User: The target is a BetI-type transcriptional repressor C-terminal domain-containing protein from Burkholderia cepacia, and the binder is a nanobody.

Target: MTAEGRLEKVVRLLLEDGKQPRTQSLFVNFWALVQTQEFARKMLEEGYGFQRRVIAGFMEAVNPALSQAALARRAALVTAQIEGLIVLIPQRNRFPSDIKGIEDDAVMAVLALAKAP

Starting design: EVQLLESGGGEVQPGGSLRLSCAASGFDIDLVDVSWYRQAPGKQREWVSIIEIGGSTKYAESVKGRFTISRDNAKNTLYLQMSSLRAEDTAVYYCARPLVNLLDLGPDDFFYWGQGTLVTVKP

Predicted complex (target, then binder):
């Protein structure tokens, strides 16, 4: 499987995980807890740090010429897109009909970002 | 949908061997870290071994040198080869993968789990 194919698959995996009612309920409430709870803030920092490093590795395989700083920033943007889509996905595992298929556009955006100079 | 299905448990004499399998569906097993955990009666679930996305493996100290984690990407299956089994290895063994959005939360709340397979090492 190509480096682009692996990046696409991992992004689709993250989006499918985000559609699960358990994931949405837990993470939406978790983000609220970060505002007041030290344990939640630490978990957020560690969890998103790990996720960014994983995404950066898949992106580096697509574009080895990127600096480590550029990989970190781009992986953070990919992470932000995925988290934003979790907020937009209804608790019933689907997007509103007027933006149905947004997952394909999200993958295209990630691939374009990975390949950009 | 994500599913994990363990098999291969059973009874074995001390010093014996077993191979556990975990059939995965709904995701490619080589795109996430996947792990084995175990839970002995009356104890908390404990980590046993992990195989990382890149193929690197790690083991709990109590099983190092006796257990081997591996995967078959074509079959989408995780394995745990157990040898030199001891009474303290008696437990229900679970395969697990994390929710990839947040990975360092409690095992029960932020993982997909299989149903478990019982390993009994006779006294």
């Amino acid at each position: 499987m190509t480096a682009e194919g692996r990046l696409e698959k991992v992004v689709r995996l993250l989006l499918e995980d985000g559609k699960q009612p358990r994931t949405q309920s837990l993470f939406v409430n978790f983000w609220a807890l970060v505002q007041t709870q030290e344990f939640a803030r630490k978990m957020l920092e560690e969890g998103y740090g790990f996720q960014r490093r994983v995404i950066a590795g898949f992106m580096e395989a697509v574009n080895p010429a990127l600096s480590q700083a550029a990989l970190a920033r781009r992986a953070a943007l990919v992470t932000a897109q995925i988290e934003g889509l979790i907020v937009l996905i209804p608790q019933r595992n689907r997007f509103p009909s007027d933006i149905k298929g947004i997952e394909d556009d999200a993958v295209m955006a990630v691939l374009a970002l990975a390949k950009a100079p | 949908e994500v599913q994990l299905l363990e098999s291969g448990g059973g009874e074995v004499q001390p010093g014996g061997s077993l191979r556990l399998s975990c059939a995965a569906s709904g995701f490619d097993i080589d795109l996430v870290d996947v792990s084995w955990y175990r839970q002995a009666p009356g104890k908390q679930r404990e980590w046993v071994s992990i195989i990382e996305i890149g193929g690197s493996t790690k083991y709990a100290e109590s099983v190092k040198g006796r257990f081997t984690i591996s995967r078959d990407n074509a079959k989408n299956t995780l394995y745990l080869q157990m040898s030199s089994l001891r009474a303290e290895d008696t437990a229900v063994y679970y395969c697990a993968r994390p929710l990839v959005n947040l990975l360092d939360l409690g095992p029960d709340d932020f993982f997909y789990w299989g149903q478990g397979t019982l390993v009994t090492v006779k006294p």

How does this design sit on the target?

Model: All structures and outcomes here come from computer predictions, with nothing measured in a lab. Numbering is sequential along each chain, without an antibody scheme.

The nanobody lies against a mostly helical surface. Its Asp28, Asp30 and Arg97 form salt bridges with target Lys9, Arg6 and Asp17, respectively. CDR2 meets target Val54 and Phe58, while CDR3 covers a hydrophobic patch including target Leu14, Leu26, Phe27 and Tyr48.

User: In CDR3, Leu102 rests on target Phe27, Gly47 and Tyr48. What does L102Y do?

Model: Predicted affinity hardly moves, so the starting design remains the current lead. Tyrosine keeps those contacts, adds target Gln51 and hydrogen bonds to target Glu83, with no evident net benefit.

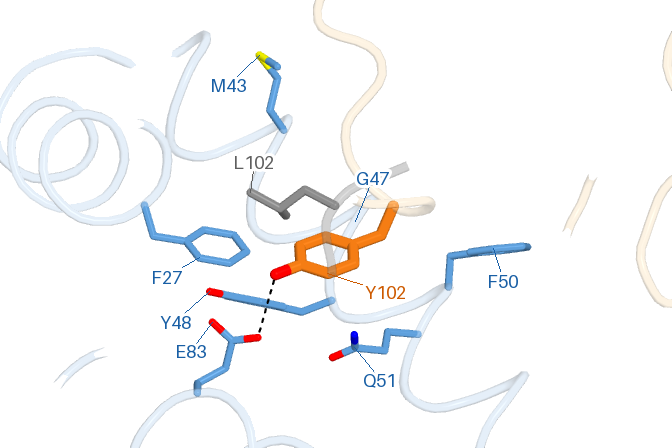
L102Y near target Phe27, Tyr48, Gln51 and Glu83, with the old side chain gray, the new one orange and target residues blue. Throughout, dashed lines are the polar contacts of just the one model drawn; the discussion ignores those that don't recur across predictions.

User: What about R97V, at the CDR3 arginine paired with target Asp17?

Model: Predicted affinity falls sharply, and the mutant cannot be placed reliably. Valine is short and uncharged, so loss of the salt bridge is the likely cause.

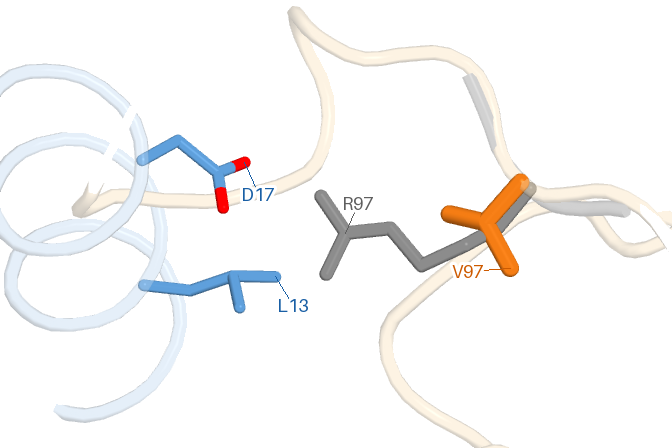
R97V overlaid on the earlier pose, beside target Leu13 and Asp17.

User: In CDR1, Asp28 pairs with target Lys9. How does D28M fare?

Model: It is computed to be unfavorable. Methionine touches target Met1 and Lys9, but that packing probably cannot replace the charge attraction.

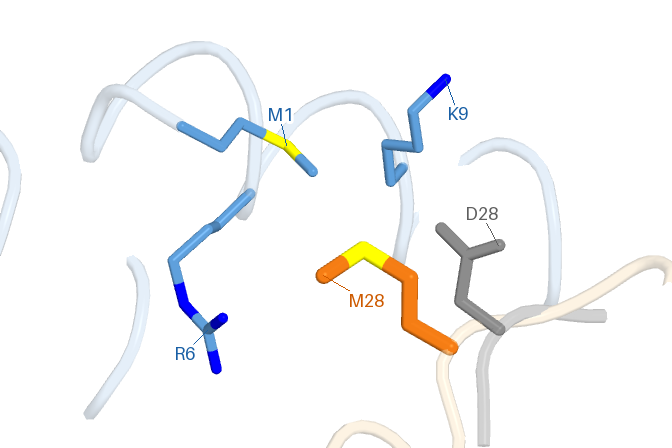
D28M with target Met1, Arg6 and Lys9.

User: And R97K, opposite target Asp17?

Model: This mutant is a poorer predicted binder. Lysine keeps the salt bridge and touches target Leu13, which suggests that arginine's reach or forked tip matters in this pose.

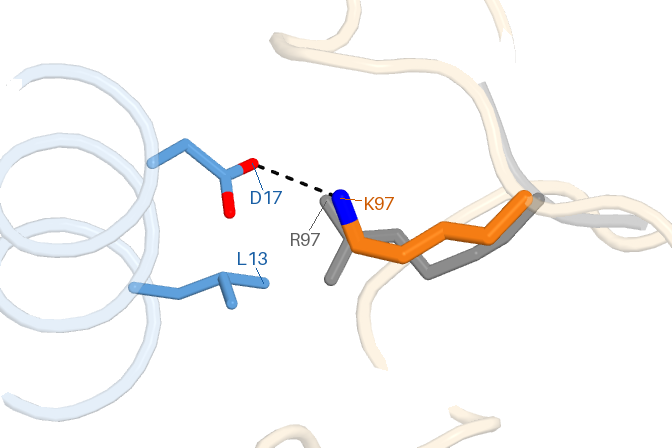
R97K beside target Leu13 and Asp17.

User: The binder's own Phe27, in CDR1, grazes target Leu13. What happens with F27M?

Model: The substitution is predicted to impair binding, and no dependable pose emerges. So faint a contact explains little; the ring may instead support the shape of CDR1.

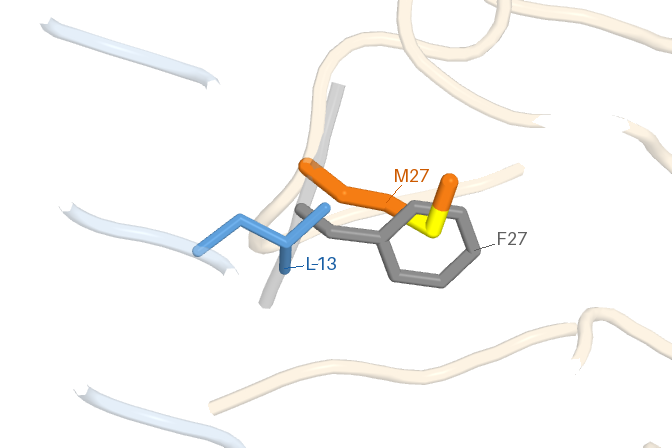
Binder substitution F27M near target Leu13.

User: Asn101 in CDR3 lies against target Phe27. What about N101A?

Model: Predicted affinity rises, and this mutant becomes the current lead. Ala101 sits against target Leu13, and its backbone hydrogen bonds to target Asp17 and Gln51. Binder Leu102 leaves target Phe27 for Val54, while binder Leu103 and Leu105 reach target Tyr48 and Phe30, respectively. The smaller side chain probably lets the loop settle differently, bringing its backbone close to polar partners.

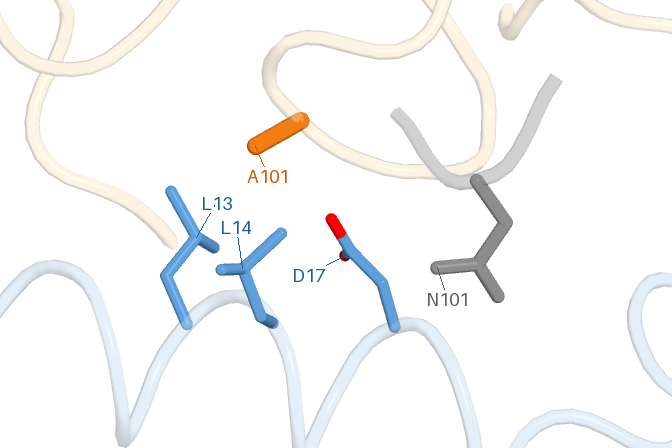
N101A with the old binder overlaid on the new pose, near target Leu13, Leu14 and Asp17.

User: Binder Leu31 now contacts target Lys9, and binder Tyr112 brushes target Gln20. What does L31V+Y112A do?

Model: The pair is predicted to be severely damaging, leaving the pose uncertain. Shrinking these CDR1 and CDR3 side chains may remove packing or loop support, but neither substitution can be blamed separately.

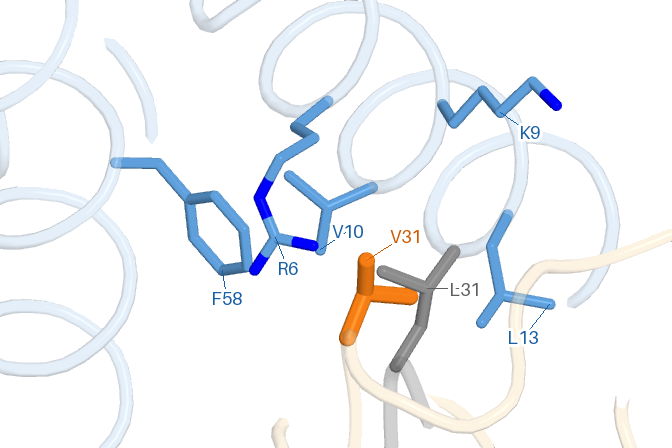
L31V near target Arg6, Lys9, Leu13 and Phe58.

User: How about L99I, where CDR3 meets target Arg22?

Model: It is predicted to be tolerated, without displacing the current lead. Isoleucine contacts target Thr23 and Phe27 instead, apparently an even trade.

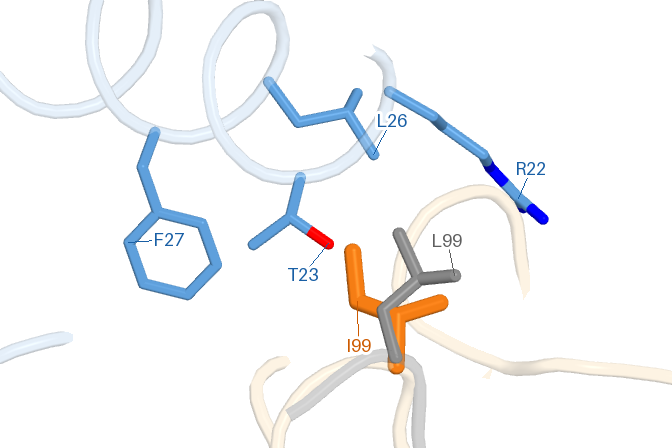
L99I among target Arg22, Thr23, Leu26 and Phe27.

User: Binder Leu99 touches target Arg22, which binder Phe111 only skims. What about L99F+F111I?

Model: Predicted affinity falls. Phe99 lies on target Thr23 and Leu26, while Ile111 has no lasting target contact. Either altered shape could disturb CDR3, and their effects cannot be separated.

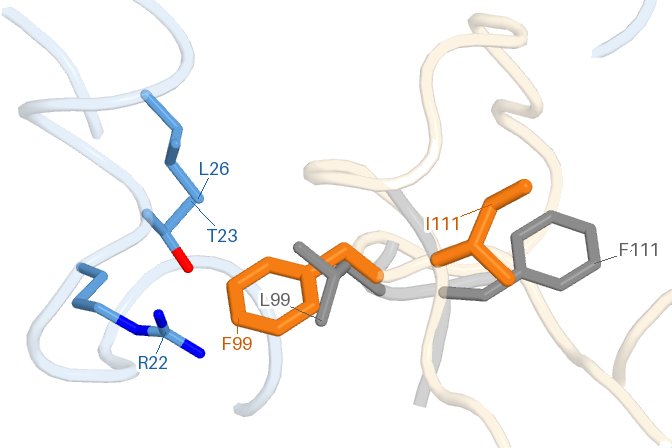
L99F+F111I with target Arg22, Thr23 and Leu26.

User: Asp33 in CDR1 just reaches target Phe50. What does D33E do?

Model: It is computed to be neutral and is not kept. The longer glutamate rests against target Phe50, but still offers a charge to a nonpolar ring, which may limit any gain.

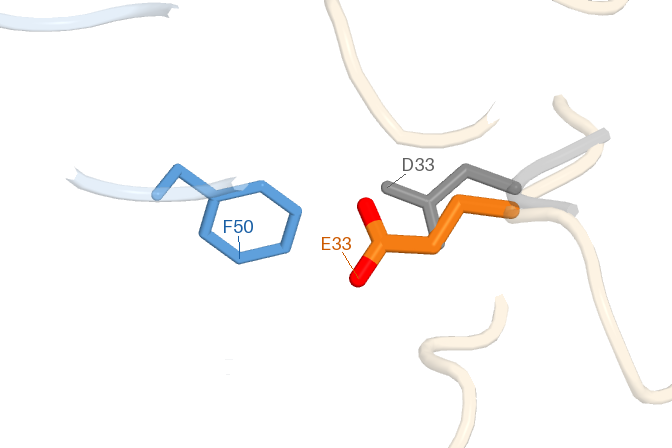
D33E beside target Phe50.

User: With Ala101 in place, binder Leu102 contacts target Gln51 and Val54. How does L102Y fare here?

Model: It is predicted to improve binding and joins N101A in the current lead. Tyrosine retains both contacts and extends to target Val10 and Leu14. The same substitution makes little difference in the starting design, so the rearranged loop probably points it toward a space that a large ring fills well.

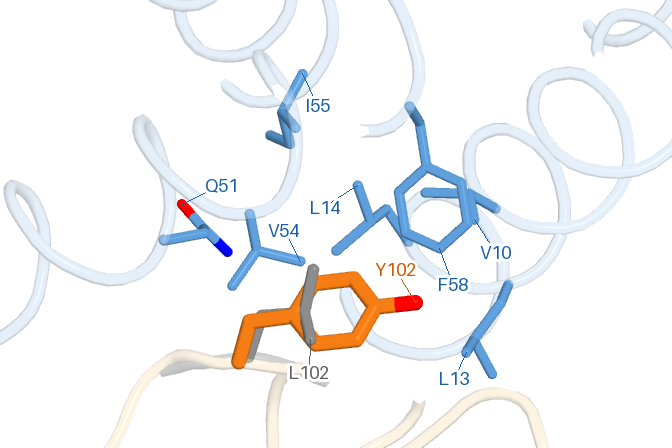
L102Y among target Val10, Leu14, Gln51 and Val54.

User: What about Y102V+Y112F, changing that tyrosine and the one that brushes target Gln20?

Model: The result is a poorer predicted binder. Val102 falls short of target Val10 and Leu14, and binder Ala101 loses its hydrogen bond to target Gln51. Phe112 only grazes target Gln20 and Arg22. Lost packing at position 102 is a plausible cause, though neither substitution is isolated.

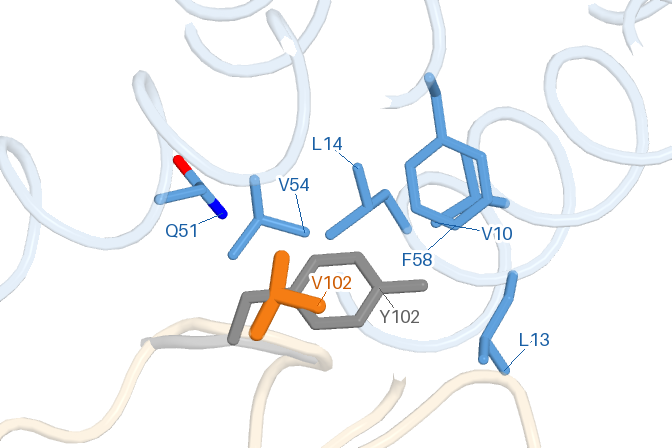
Y102V near target Val10, Leu14, Gln51 and Val54.

User: Pro107 in CDR3 has no persistent target contact. And P107G?

Model: Predicted affinity stays about level, and the current lead keeps proline. Glycine also finds no stable partner, and the loop apparently does not depend on proline's rigidity.

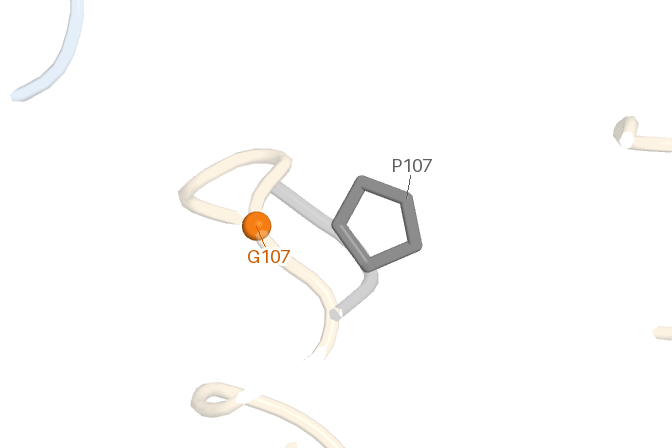
P107G, with no target residue near enough to draw.

User: Binder Arg97 still pairs with target Asp17. What does R97K do in this background?

Model: Here it is predicted to be tolerated, though arginine stays. Lysine again preserves the salt bridge. Its penalty in the starting design is absent, perhaps because the rearranged loop provides other anchors.

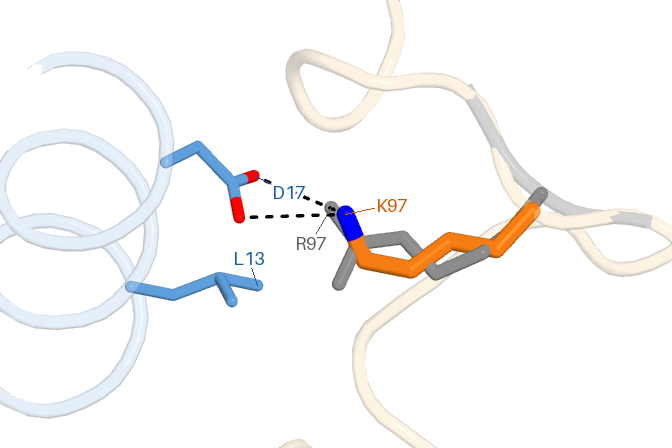
R97K with target Leu13 and Asp17.

User: Binder Asp33 skims target Phe50, and binder Val100 rests on target Phe27. How does D33L+V100I do?

Model: The pair is computed to be favorable, and both substitutions enter the current lead. Leu33 packs against target Phe50, while Ile100 spans target Asp17, Thr23 and Phe27. Binder Val32 also gains target Leu13, and binder Tyr102 reaches target Phe58. More nonpolar surface beside the target's aromatic rings probably helps, but the credit cannot be divided.

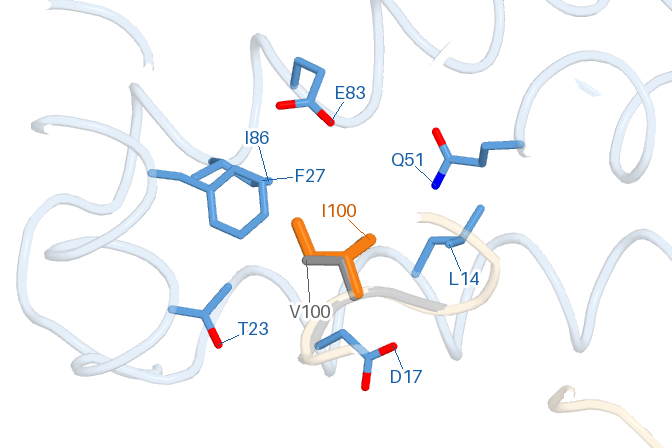
V100I near target Leu14, Asp17, Thr23 and Phe27.

User: What about R97H, at the salt bridge to target Asp17?

Model: This is a far poorer predicted binder, with no trustworthy pose. Histidine is shorter than arginine or lysine and mostly uncharged at neutral pH, so it probably cannot sustain the bridge.

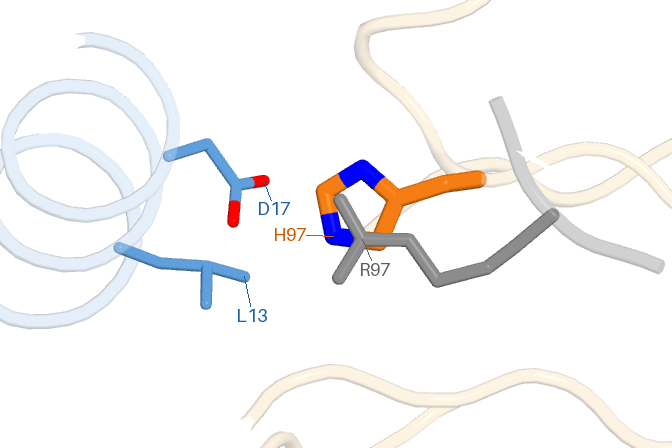
R97H beside target Leu13 and Asp17.

User: Leu105 in CDR3 sits among target Phe27, Phe30 and Met43. What happens with L105W?

Model: Predicted affinity falls. Tryptophan keeps those contacts and adds target Gly47, but binder Tyr102 trades target Phe58 for Phe50. The extra bulk may nudge the loop out of its better fit.

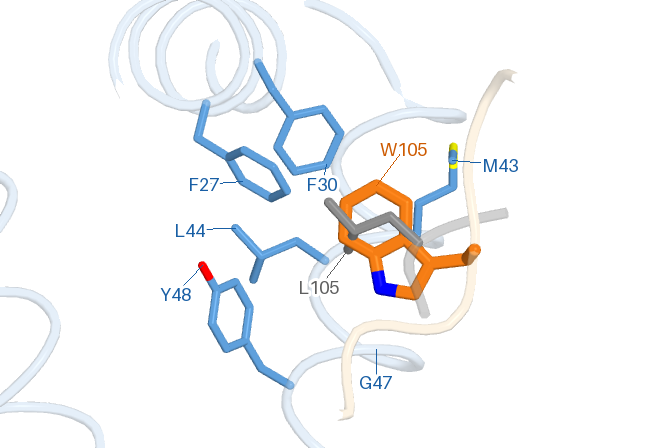
L105W among target Phe27, Phe30, Met43 and Gly47.

User: Phe110 in CDR3 lies against target Phe27 and Phe30. What does F110V do?

Model: It is predicted to impair binding greatly. Valine makes no sustained contact, and the binder also loses its Val32 contact with target Leu13, its Ala101 hydrogen bond to target Gln51 and its Tyr102 contact with target Phe58. The ring therefore seems to brace the wider interface.

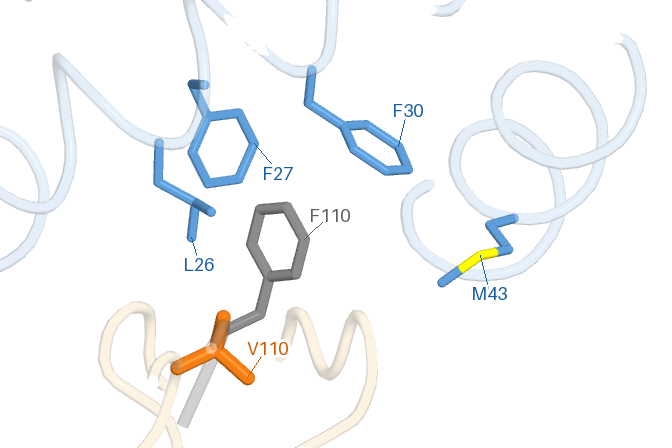
F110V near target Leu26, Phe27, Phe30 and Met43.

User: Which design comes out best overall?

Model: The one carrying D33L+V100I+N101A+L102Y, a far better predicted binder than the start, with a confidently modelled interface.

Its sequence: EVQLLESGGGEVQPGGSLRLSCAASGFDIDLVLVSWYRQAPGKQREWVSIIEIGGSTKYAESVKGRFTISRDNAKNTLYLQMSSLRAEDTAVYYCARPLIAYLDLGPDDFFYWGQGTLVTVKP

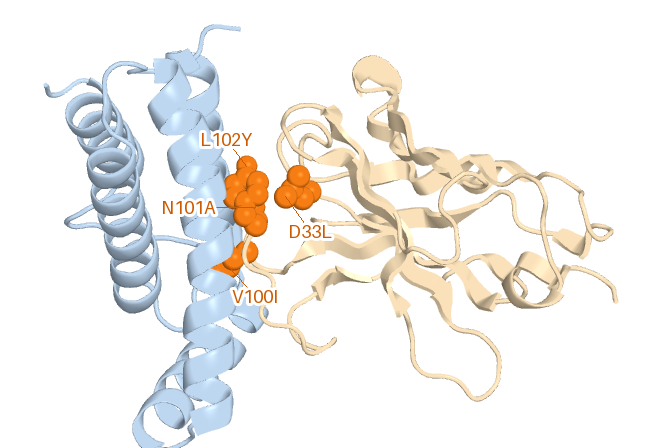
The final complex, with the target pale blue, the binder pale orange and side chains that differ from the start as orange spheres.

User: So what does this target want from a binder?

Model: The predictions favor a long, positive side chain at binder position 97, facing target Asp17. Arginine is the safest choice, and lysine suffices in only one of two backgrounds. They also favor a small residue at binder position 101, where the backbone can hydrogen bond to target Asp17 and Gln51.

Around these polar anchors, they favor well-fitted hydrophobic packing. With Ala101 present, binder Tyr102 reaches target Val10, Leu14, Val54 and Phe58, while binder Leu103, Leu105 and Phe110 cover the patch around target Phe27 and Phe30. Binder Leu33 and Ile100, favored as a pair, meet target Phe50 and Phe27. In CDR1, Asp30 keeps its salt bridge to target Arg6.

On the binder, the predictions argue against short or neutral residues at 97, valine at 110, tryptophan at 105 and, at least in the starting design, methionine at 27 or 28. They also disfavor shrinking Leu31 and Tyr112 together. Extra contacts alone do not ensure higher predicted affinity, because each side chain has to suit the pose its loop adopts.